Side-chain swaps in a minibinder against a DUF600 protein

The target was a DUF600 domain-containing protein from Bacteroidota.

Target sequence: MSLDKKFQELFTKMVEISFEYVNRNVKEVEGIYIYNAMEGGEYCYNVFYKINNNIVESHEVNLVSEEQYDVSDERCFGMLELGSGYLENIEKLFKKSERNIPTLLKMFYNPKTGEFNNDISYEFNYLNHEERIAEDGFEEWIIEEKNKLAEV

Starting binder: GILEKKHELRAELSKAVVENMDEVRSFKTKEEAKEFFEDVGYEFFEDIEELTDEEIEEVVDKVADKTAEKVIESLQEYGGLSAFFKYAFRR

Here is the predicted structure of the unmutated complex.
């Protein structure tokens, strides 16, 4: 199997975790946004959604949805734990391929159209930074997507 | 260095939340939460020789304070820890 196929299989699994969280609902889920940060052996997998033309975090999905999802603490954490485990496998694959190891993967999937994007960055943002942490970038991305929705 | 130990402690406090969800969900004030996280932090540093006692106190105070703030915010806004988990790091 080619290296590119191995990466695509891992990306697919990471999307599947977040899609299962919303019960694979293609009727109201319009976007899945996965923020993956990996600096210095730390792994952070966070997800937000576009549901019924609203941008919401995973614990907020029931505020805008027609279906009622299980947003219990255990389920929310379970998704993030699984996702960060796959992120660790992504890093291992980059190491085995002798490629530069990214620090950030911003993944987008639209269940209605099948569109997938993965924006890869290599800048060190928080490992040696006293004030900035990984979730700052996650929250900035949420605001960015909310602003895009406000543009009509 | 001190920044590395801050990151390690943040991960340890996140683990403590997960291992003690029922207790953590019962906190009513930031002070209650901070005391819990400070205790975890000082236990984490018991065998660490890289930092001075003053550096340990500073790291524990700052990281426990921030963690407590985020935990209490999640509990008050959502009735649970679901909004906190985005601040957790896995190491």
């Amino acid at each position: 199997m080619s290296l590119d196929k191995k990466f695509q299989e891992l990306f697919t699994k990471m999307v599947e975790i977040s899609f299962e969280y919303v019960n694979r609902n293609v009727k109201e889920v319009e976007g899945i946004y996965i923020y993956n940060a990996m600096e210095g052996g730390e792994y952070c997998y966070n997800v937000f959604y576009k549901i019924n033309n609203n941008i919401v975090e995973s614990h907020e999905v029931n505020l805008v949805s027609e279906e009622q999802y299980d947003v219990s603490d255990e389920r929310c954490f379970g998704m993030l734990e699984l996702g960060s485990g796959y992120l660790e496998n992504i890093e291992k694959l980059f190491k085995k391929s002798e490629r530069n190891i990214p620090t950030l993967l911003k993944m987008f999937y639209n269940p209605k159209t099948g569109e997938f994007n993965n924006d890869i960055s290599y800048e060190f943002n928080y490992l040696n930074h006293e004030e900035r942490i990984a979730e700052d970038g996650f929250e900035e991305w949420i605001i960015e997507e909310k602003n895009k929705l406000a543009e009509v | 260095g001190i920044l590395e130990k801050k990151h390690e402690l943040r991960a340890e406090l996140s683990k403590a939340v997960v291992e003690n969800m029922d207790e953590v969900r019962s906190f009513k004030t930031k002070e209650e939460a901070k005391e819990f996280f400070e205790d975890v932090g000082y236990e984490f540093f018991e065998d660490i020789e890289e930092l001075t006692d003053e550096e340990i106190e500073e790291v524990v105070d700052k990281v426990a304070d921030k963690t407590a703030e985020k935990v209490i915010e999640s509990l008050q806004e959502y009735g649970g820890l679901s909004a906190f988990f985005k601040y957790a790091f896995r190491r």

None of these binders was made or tested; all structures and effects on binding are computed predictions.

The first candidate carried F85->R in the binder's C-terminal loop, where phenylalanine lay against the target's D73 and F77. The swap left predicted binding about where it was. Arginine formed salt bridges with target E57 and E139, but binder K86 lost its own bridge to E57, so the gains and losses may have cancelled. The starting binder remained the current lead.

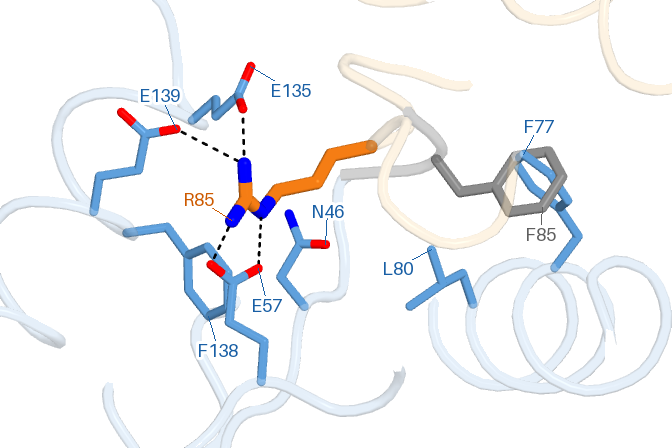
F85->R near target E57, F77 and E139, with the old side chain gray, the new one orange and target residues blue. These views use one predicted model apiece and draw its polar contacts as dashes; the text follows the consensus of the predictions, so the two can differ.

In the binder's first helix, R10->Y replaced an arginine that rested on target I133. Predicted binding after the swap was weaker. Tyrosine only grazed I133, and it probably suited this acidic region less well than a flexible, positive side chain. R10 stayed.

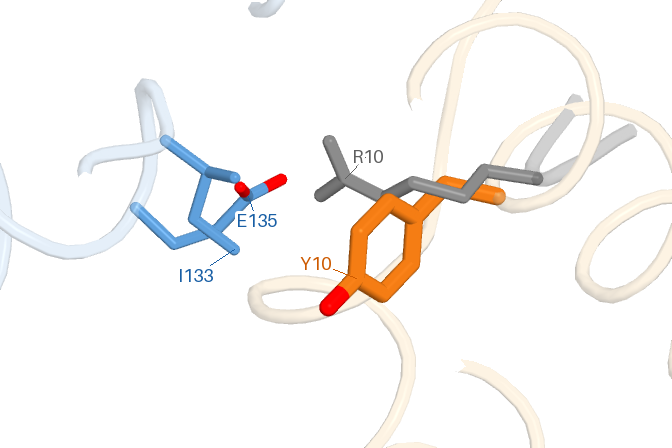
R10->Y with target I133 and E135.

Y78->Q, in the fourth helix, removed a ring that lay against target H59 and E60 and hydrogen-bonded to E60. Judged against the current lead, this candidate's modelled hold was looser. Glutamine touched target L63 instead, apparently a poor substitute for tyrosine's broad face and hydroxyl. Y78 was retained.

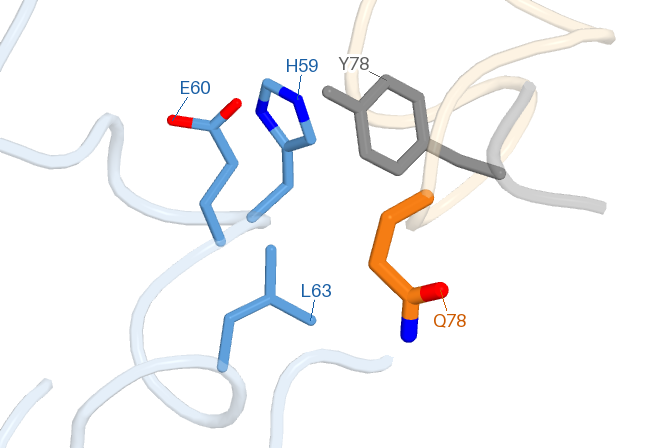
Y78->Q with target H59, E60 and L63.

The next candidate paired F85->R with K86->P in the loop. F85 had touched target D73 and F77, while K86 had met N46 and F138 and formed salt bridges with E57 and E139. The pair gained predicted affinity and became the current lead. The binder shifted on the target: R85 bridged to E57, E135 and E139, and P86 settled against F77 and L80. Since F85->R alone had been neutral, proline made the difference in this setting, perhaps by stiffening the loop and covering hydrophobic surface.

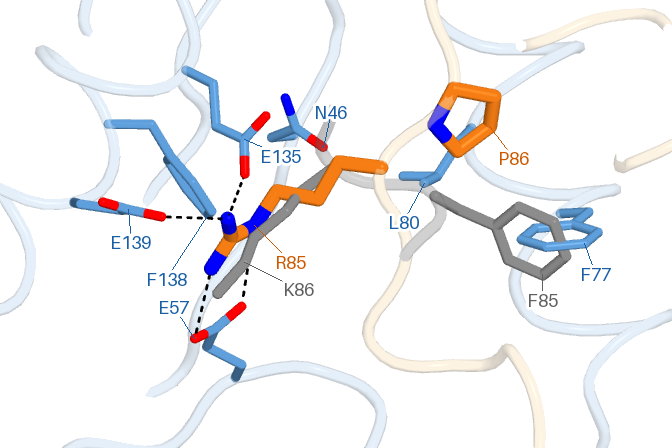
F85->R and K86->P with target E57, F77, L80, E135 and E139.

R85->M then replaced that arginine, with its salt bridges to target E57, E135 and E139. Following the swap, the target was predicted to be bound better than by the current lead. Methionine nestled among target Y35, C44, N46, E135 and F138. With P86 beside it, a flexible nonpolar chain seemed to fit this partly aromatic site better than a charge, which is costly to shield from water. M85 was carried forward with P86.

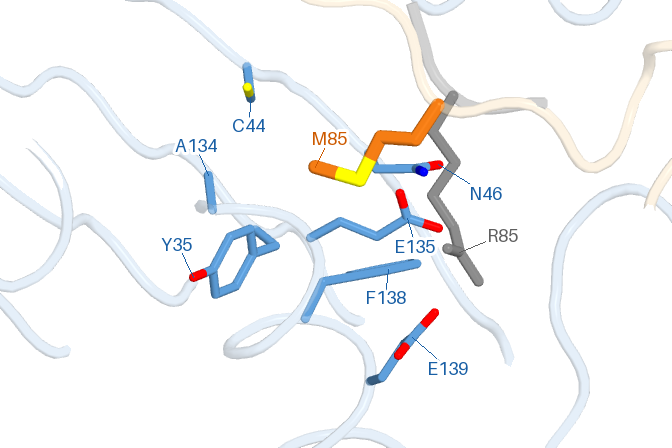
R85->M with target Y35, C44, N46 and F138.

F84->Y added a hydroxyl to a loop phenylalanine that leaned on target F77. With this modification, computed affinity fell sharply. Tyrosine found no lasting contact with the target, and binder H7, far away in sequence, lost hydrogen bonds. The hydroxyl may have been hard to accommodate beside F77, unsettling the wider fit. F84 stayed.

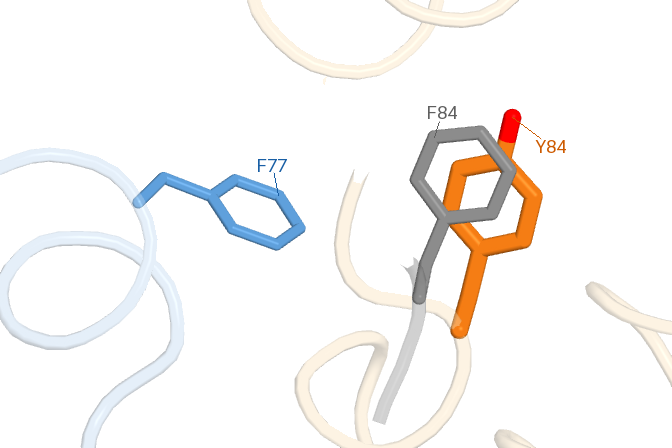
F84->Y with target F77.

Y87->N shortened a loop residue that touched target E42, C44 and A134 and hydrogen-bonded to the backbone of E135. The swap impaired predicted binding. Asparagine bonded to E42 and still met C44, but no longer reached A134 or E135, suggesting that tyrosine's span mattered. The current lead was unchanged.

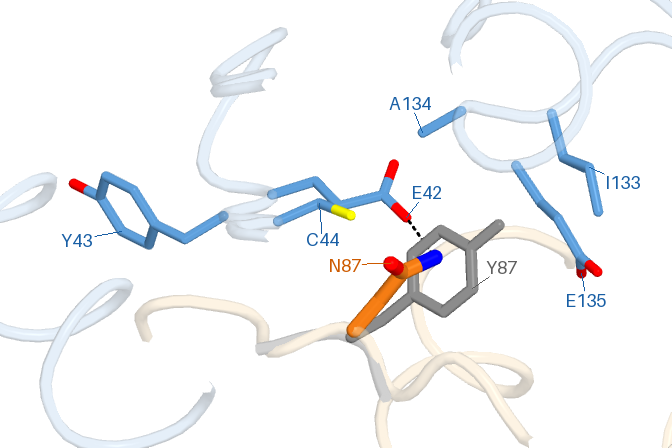
Y87->N with target E42, C44, A134 and E135.

H7->N in the first helix came together with A83->M in the loop. H7 had hydrogen-bonded to target E42 and the backbone of Y126 and L127, and A83 had touched H59. Modelled binding afterward was about the same. N7 traded those bonds for one to the backbone of target G40, while M83 still met only H59. The separate effects could not be told apart, and neither swap was kept.

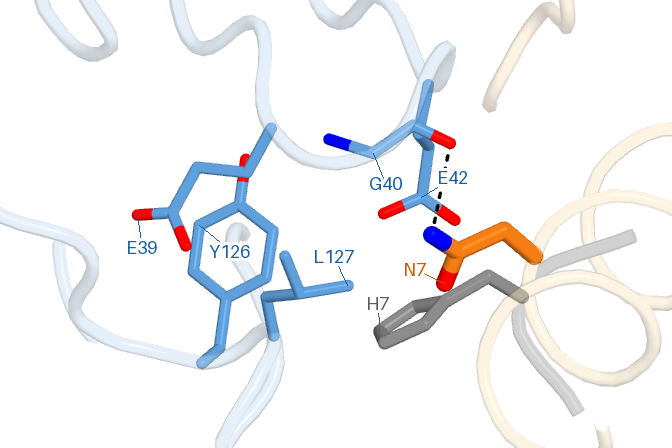
H7->N with target G40, E42, Y126 and L127.

S82->A took the hydroxyl from a loop serine that sat against target H59 and C76 and bonded through its backbone to D73. Compared with the current lead, the candidate's predicted grip was looser. Alanine preserved all these contacts, so they did not explain the result, although some polar contacts elsewhere disappeared. S82 remained.

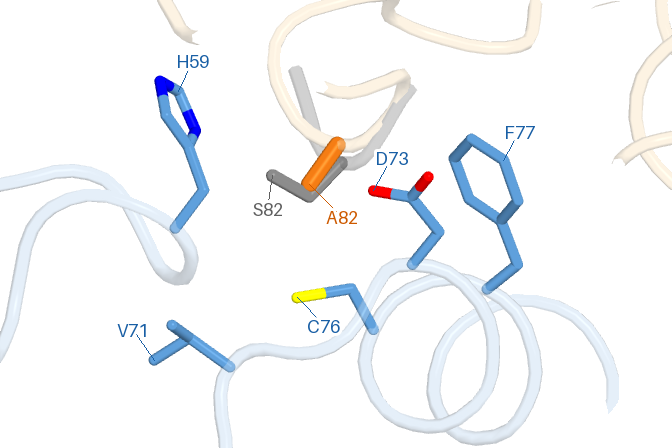
S82->A with target H59, D73 and C76.

P86->D put an acid in place of the loop proline lying on target F77 and L80. This candidate lost a great deal of predicted affinity. The binder moved, and aspartate hydrogen-bonded to target N46 but ended up near E57. Repulsion between the acids, along with the loss of proline's rigidity and nonpolar contact, was the likely cause. Proline stayed.

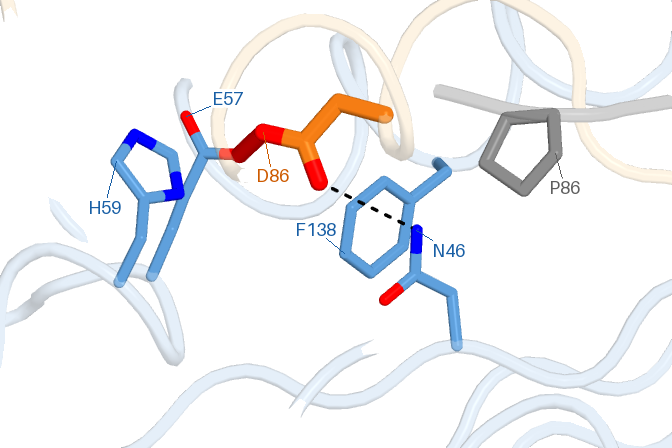
P86->D with target N46 and E57, the old binder overlaid on the new pose.

Near the binder's N-terminus, L3->M changed a leucine that touched target N128 and E130. The target was then expected to be bound about as well as by the current lead. Methionine kept only the E130 contact, hinting that this position tolerated some variation. The swap was not adopted.

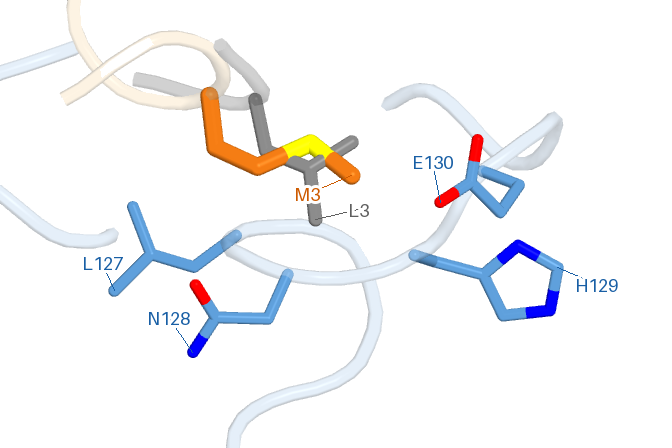
L3->M with target N128 and E130.

H7->R revisited the first-helix histidine that bonded to target E42 and the backbone of Y126 and L127. With this swap, computed affinity rose. Arginine lay along E42 and hydrogen-bonded to the backbone of both G40 and L127. Its length and multiple donors probably let it link target loops that histidine and asparagine had each reached only singly. R7 joined M85 and P86 in the current lead.

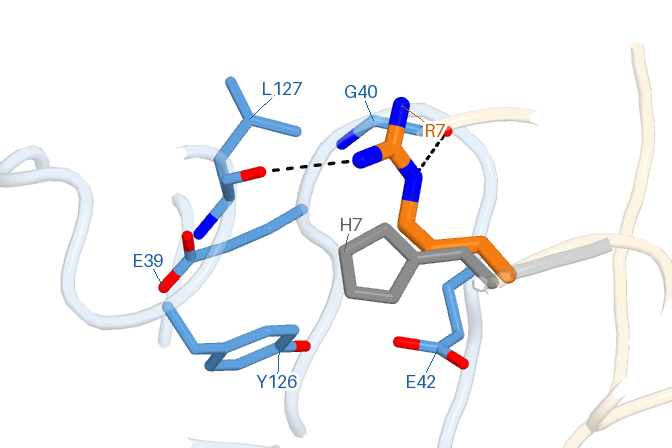
H7->R with target G40, E42 and L127.

R10->K kept the charge of a first-helix arginine that now formed a salt bridge with target E42 as well as touching I133. The swap severely impaired predicted binding. Lysine still met I133 but lost the bridge. Together with the tyrosine result, this suggested a need for arginine's reach and broad guanidinium group, beyond charge alone. R10 was retained.

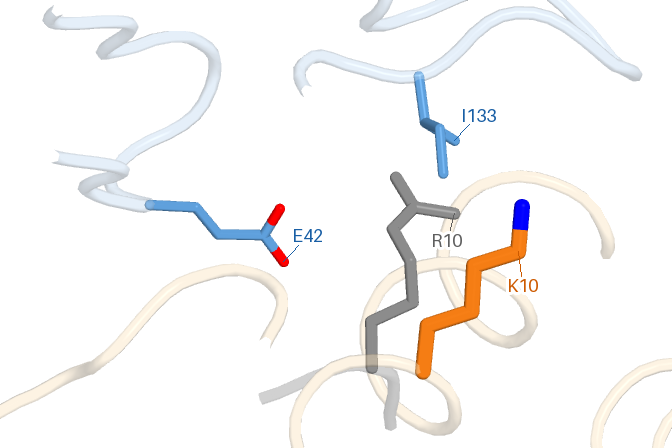
R10->K with target E42 and I133.

V17->Y enlarged a first-helix valine that rested against target F77. Predicted binding after the swap was much weaker. Tyrosine also touched F77, but the binder shifted, its F84 lost contact with F77, and its K70 lost a salt bridge to target E135. The ring probably crowded an already snug cluster, and valine stayed.

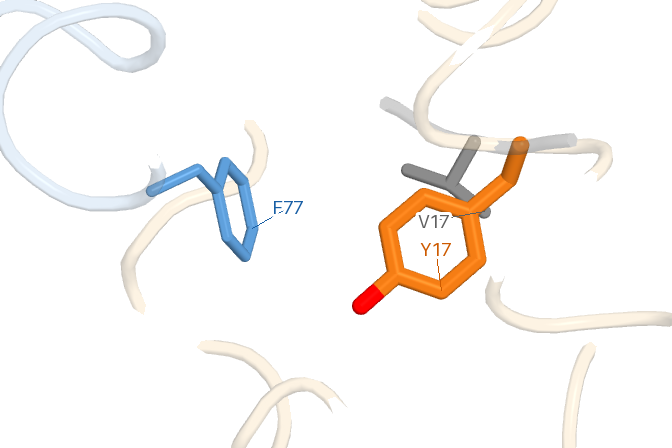
V17->Y with target F77.

R7->W in the first helix was combined with F89->L in the loop. R7 had bonded to the backbone of target G40 and L127, and F89 had covered G41 and E42. Against the current lead, the modelled hold was far looser. Tryptophan touched G40, G41 and L127 without those hydrogen bonds, and leucine only brushed G41 and Y43. Either loss could have been responsible, and both swaps were dropped.

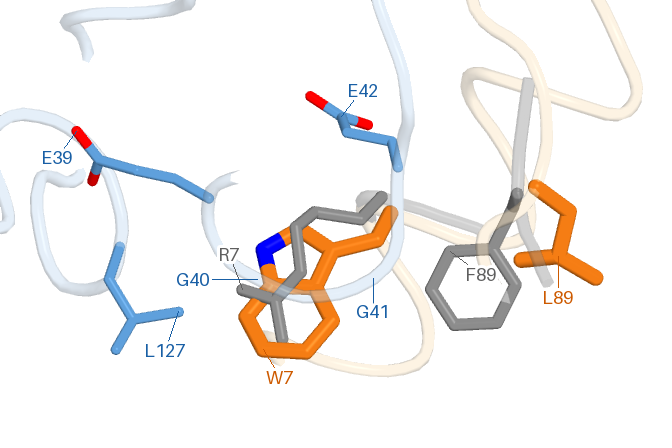
R7->W and F89->L with target G40, G41, E42 and L127.

A88->S altered a loop alanine whose backbone hydrogen-bonded to that of target Y43. The candidate roughly kept its predicted affinity. Serine made the same bond, which plausibly depended little on which small side chain was present. The current lead kept A88.

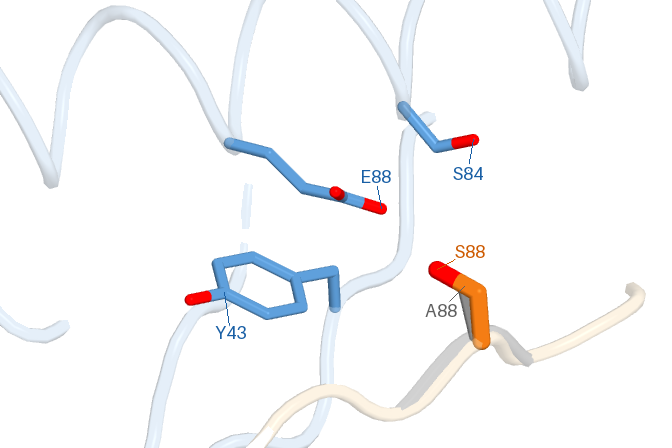
A88->S with target Y43, S84 and E88.

L81->M replaced a loop leucine that lay against target D73 and F77 and bonded to D73 through its backbone. Following the swap, the target was predicted to be bound worse than by the current lead. Methionine kept the bond and the F77 contact, but binder V17 lost touch with F77, and binder M21 with D73 and E74. Leucine's branched shape may have helped organize these neighbors, and it stayed.

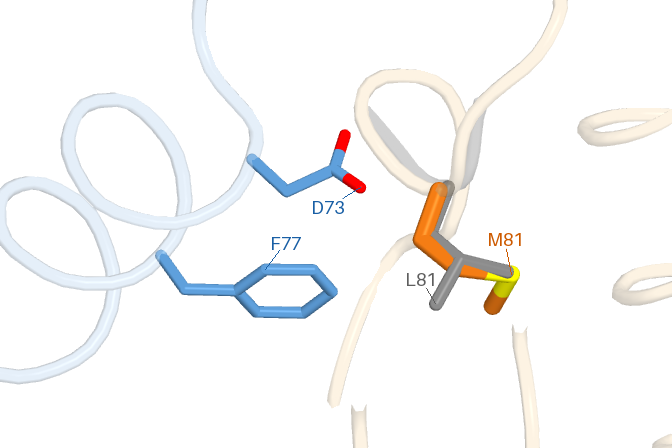
L81->M with target D73 and F77.

The best design overall carried H7->R, F85->M and K86->P. Its predicted binding was far better than the starting binder's, and its interface was modelled with confidence.

Final binder: GILEKKRELRAELSKAVVENMDEVRSFKTKEEAKEFFEDVGYEFFEDIEELTDEEIEEVVDKVADKTAEKVIESLQEYGGLSAFMPYAFRR

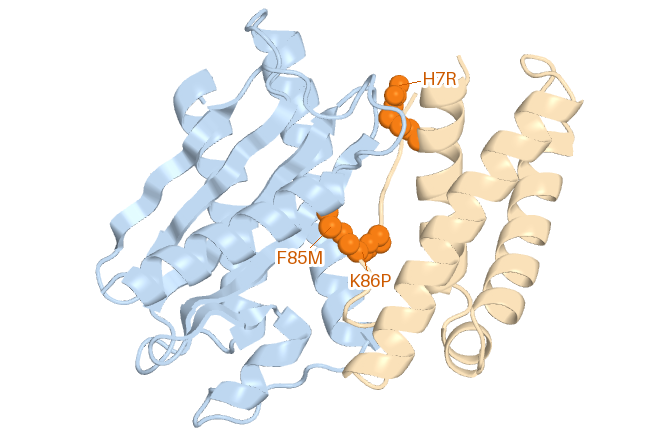
The final complex, with the target pale blue, the binder pale orange and side chains that differ from the start as orange spheres.

For this target, the predictions favored a closely fitted nonpolar cluster around its F77, supplied by binder V17, V18, M21, L81, F84 and P86. They favored methionine at binder position 85, reaching toward target Y35, C44 and F138, with proline next to it. Tyrosines were preferred at binder 78, against target H59 and E60, and at 87, spanning from E42 to E135. Serine was preferred to alanine at 82.

Positive charge was favored where its geometry fitted: binder R7 linked the backbone of target G40 and L127, and R10 paired with E42. Binder R25 and K70 also met target acids, though neither was varied. Positions 3 and 88 tolerated conservative swaps. The predictions argued against an acid at binder 86, tyrosine at 17 or 84, methionine at 81, smaller polar residues at 78 or 87, and replacing R10, even with lysine.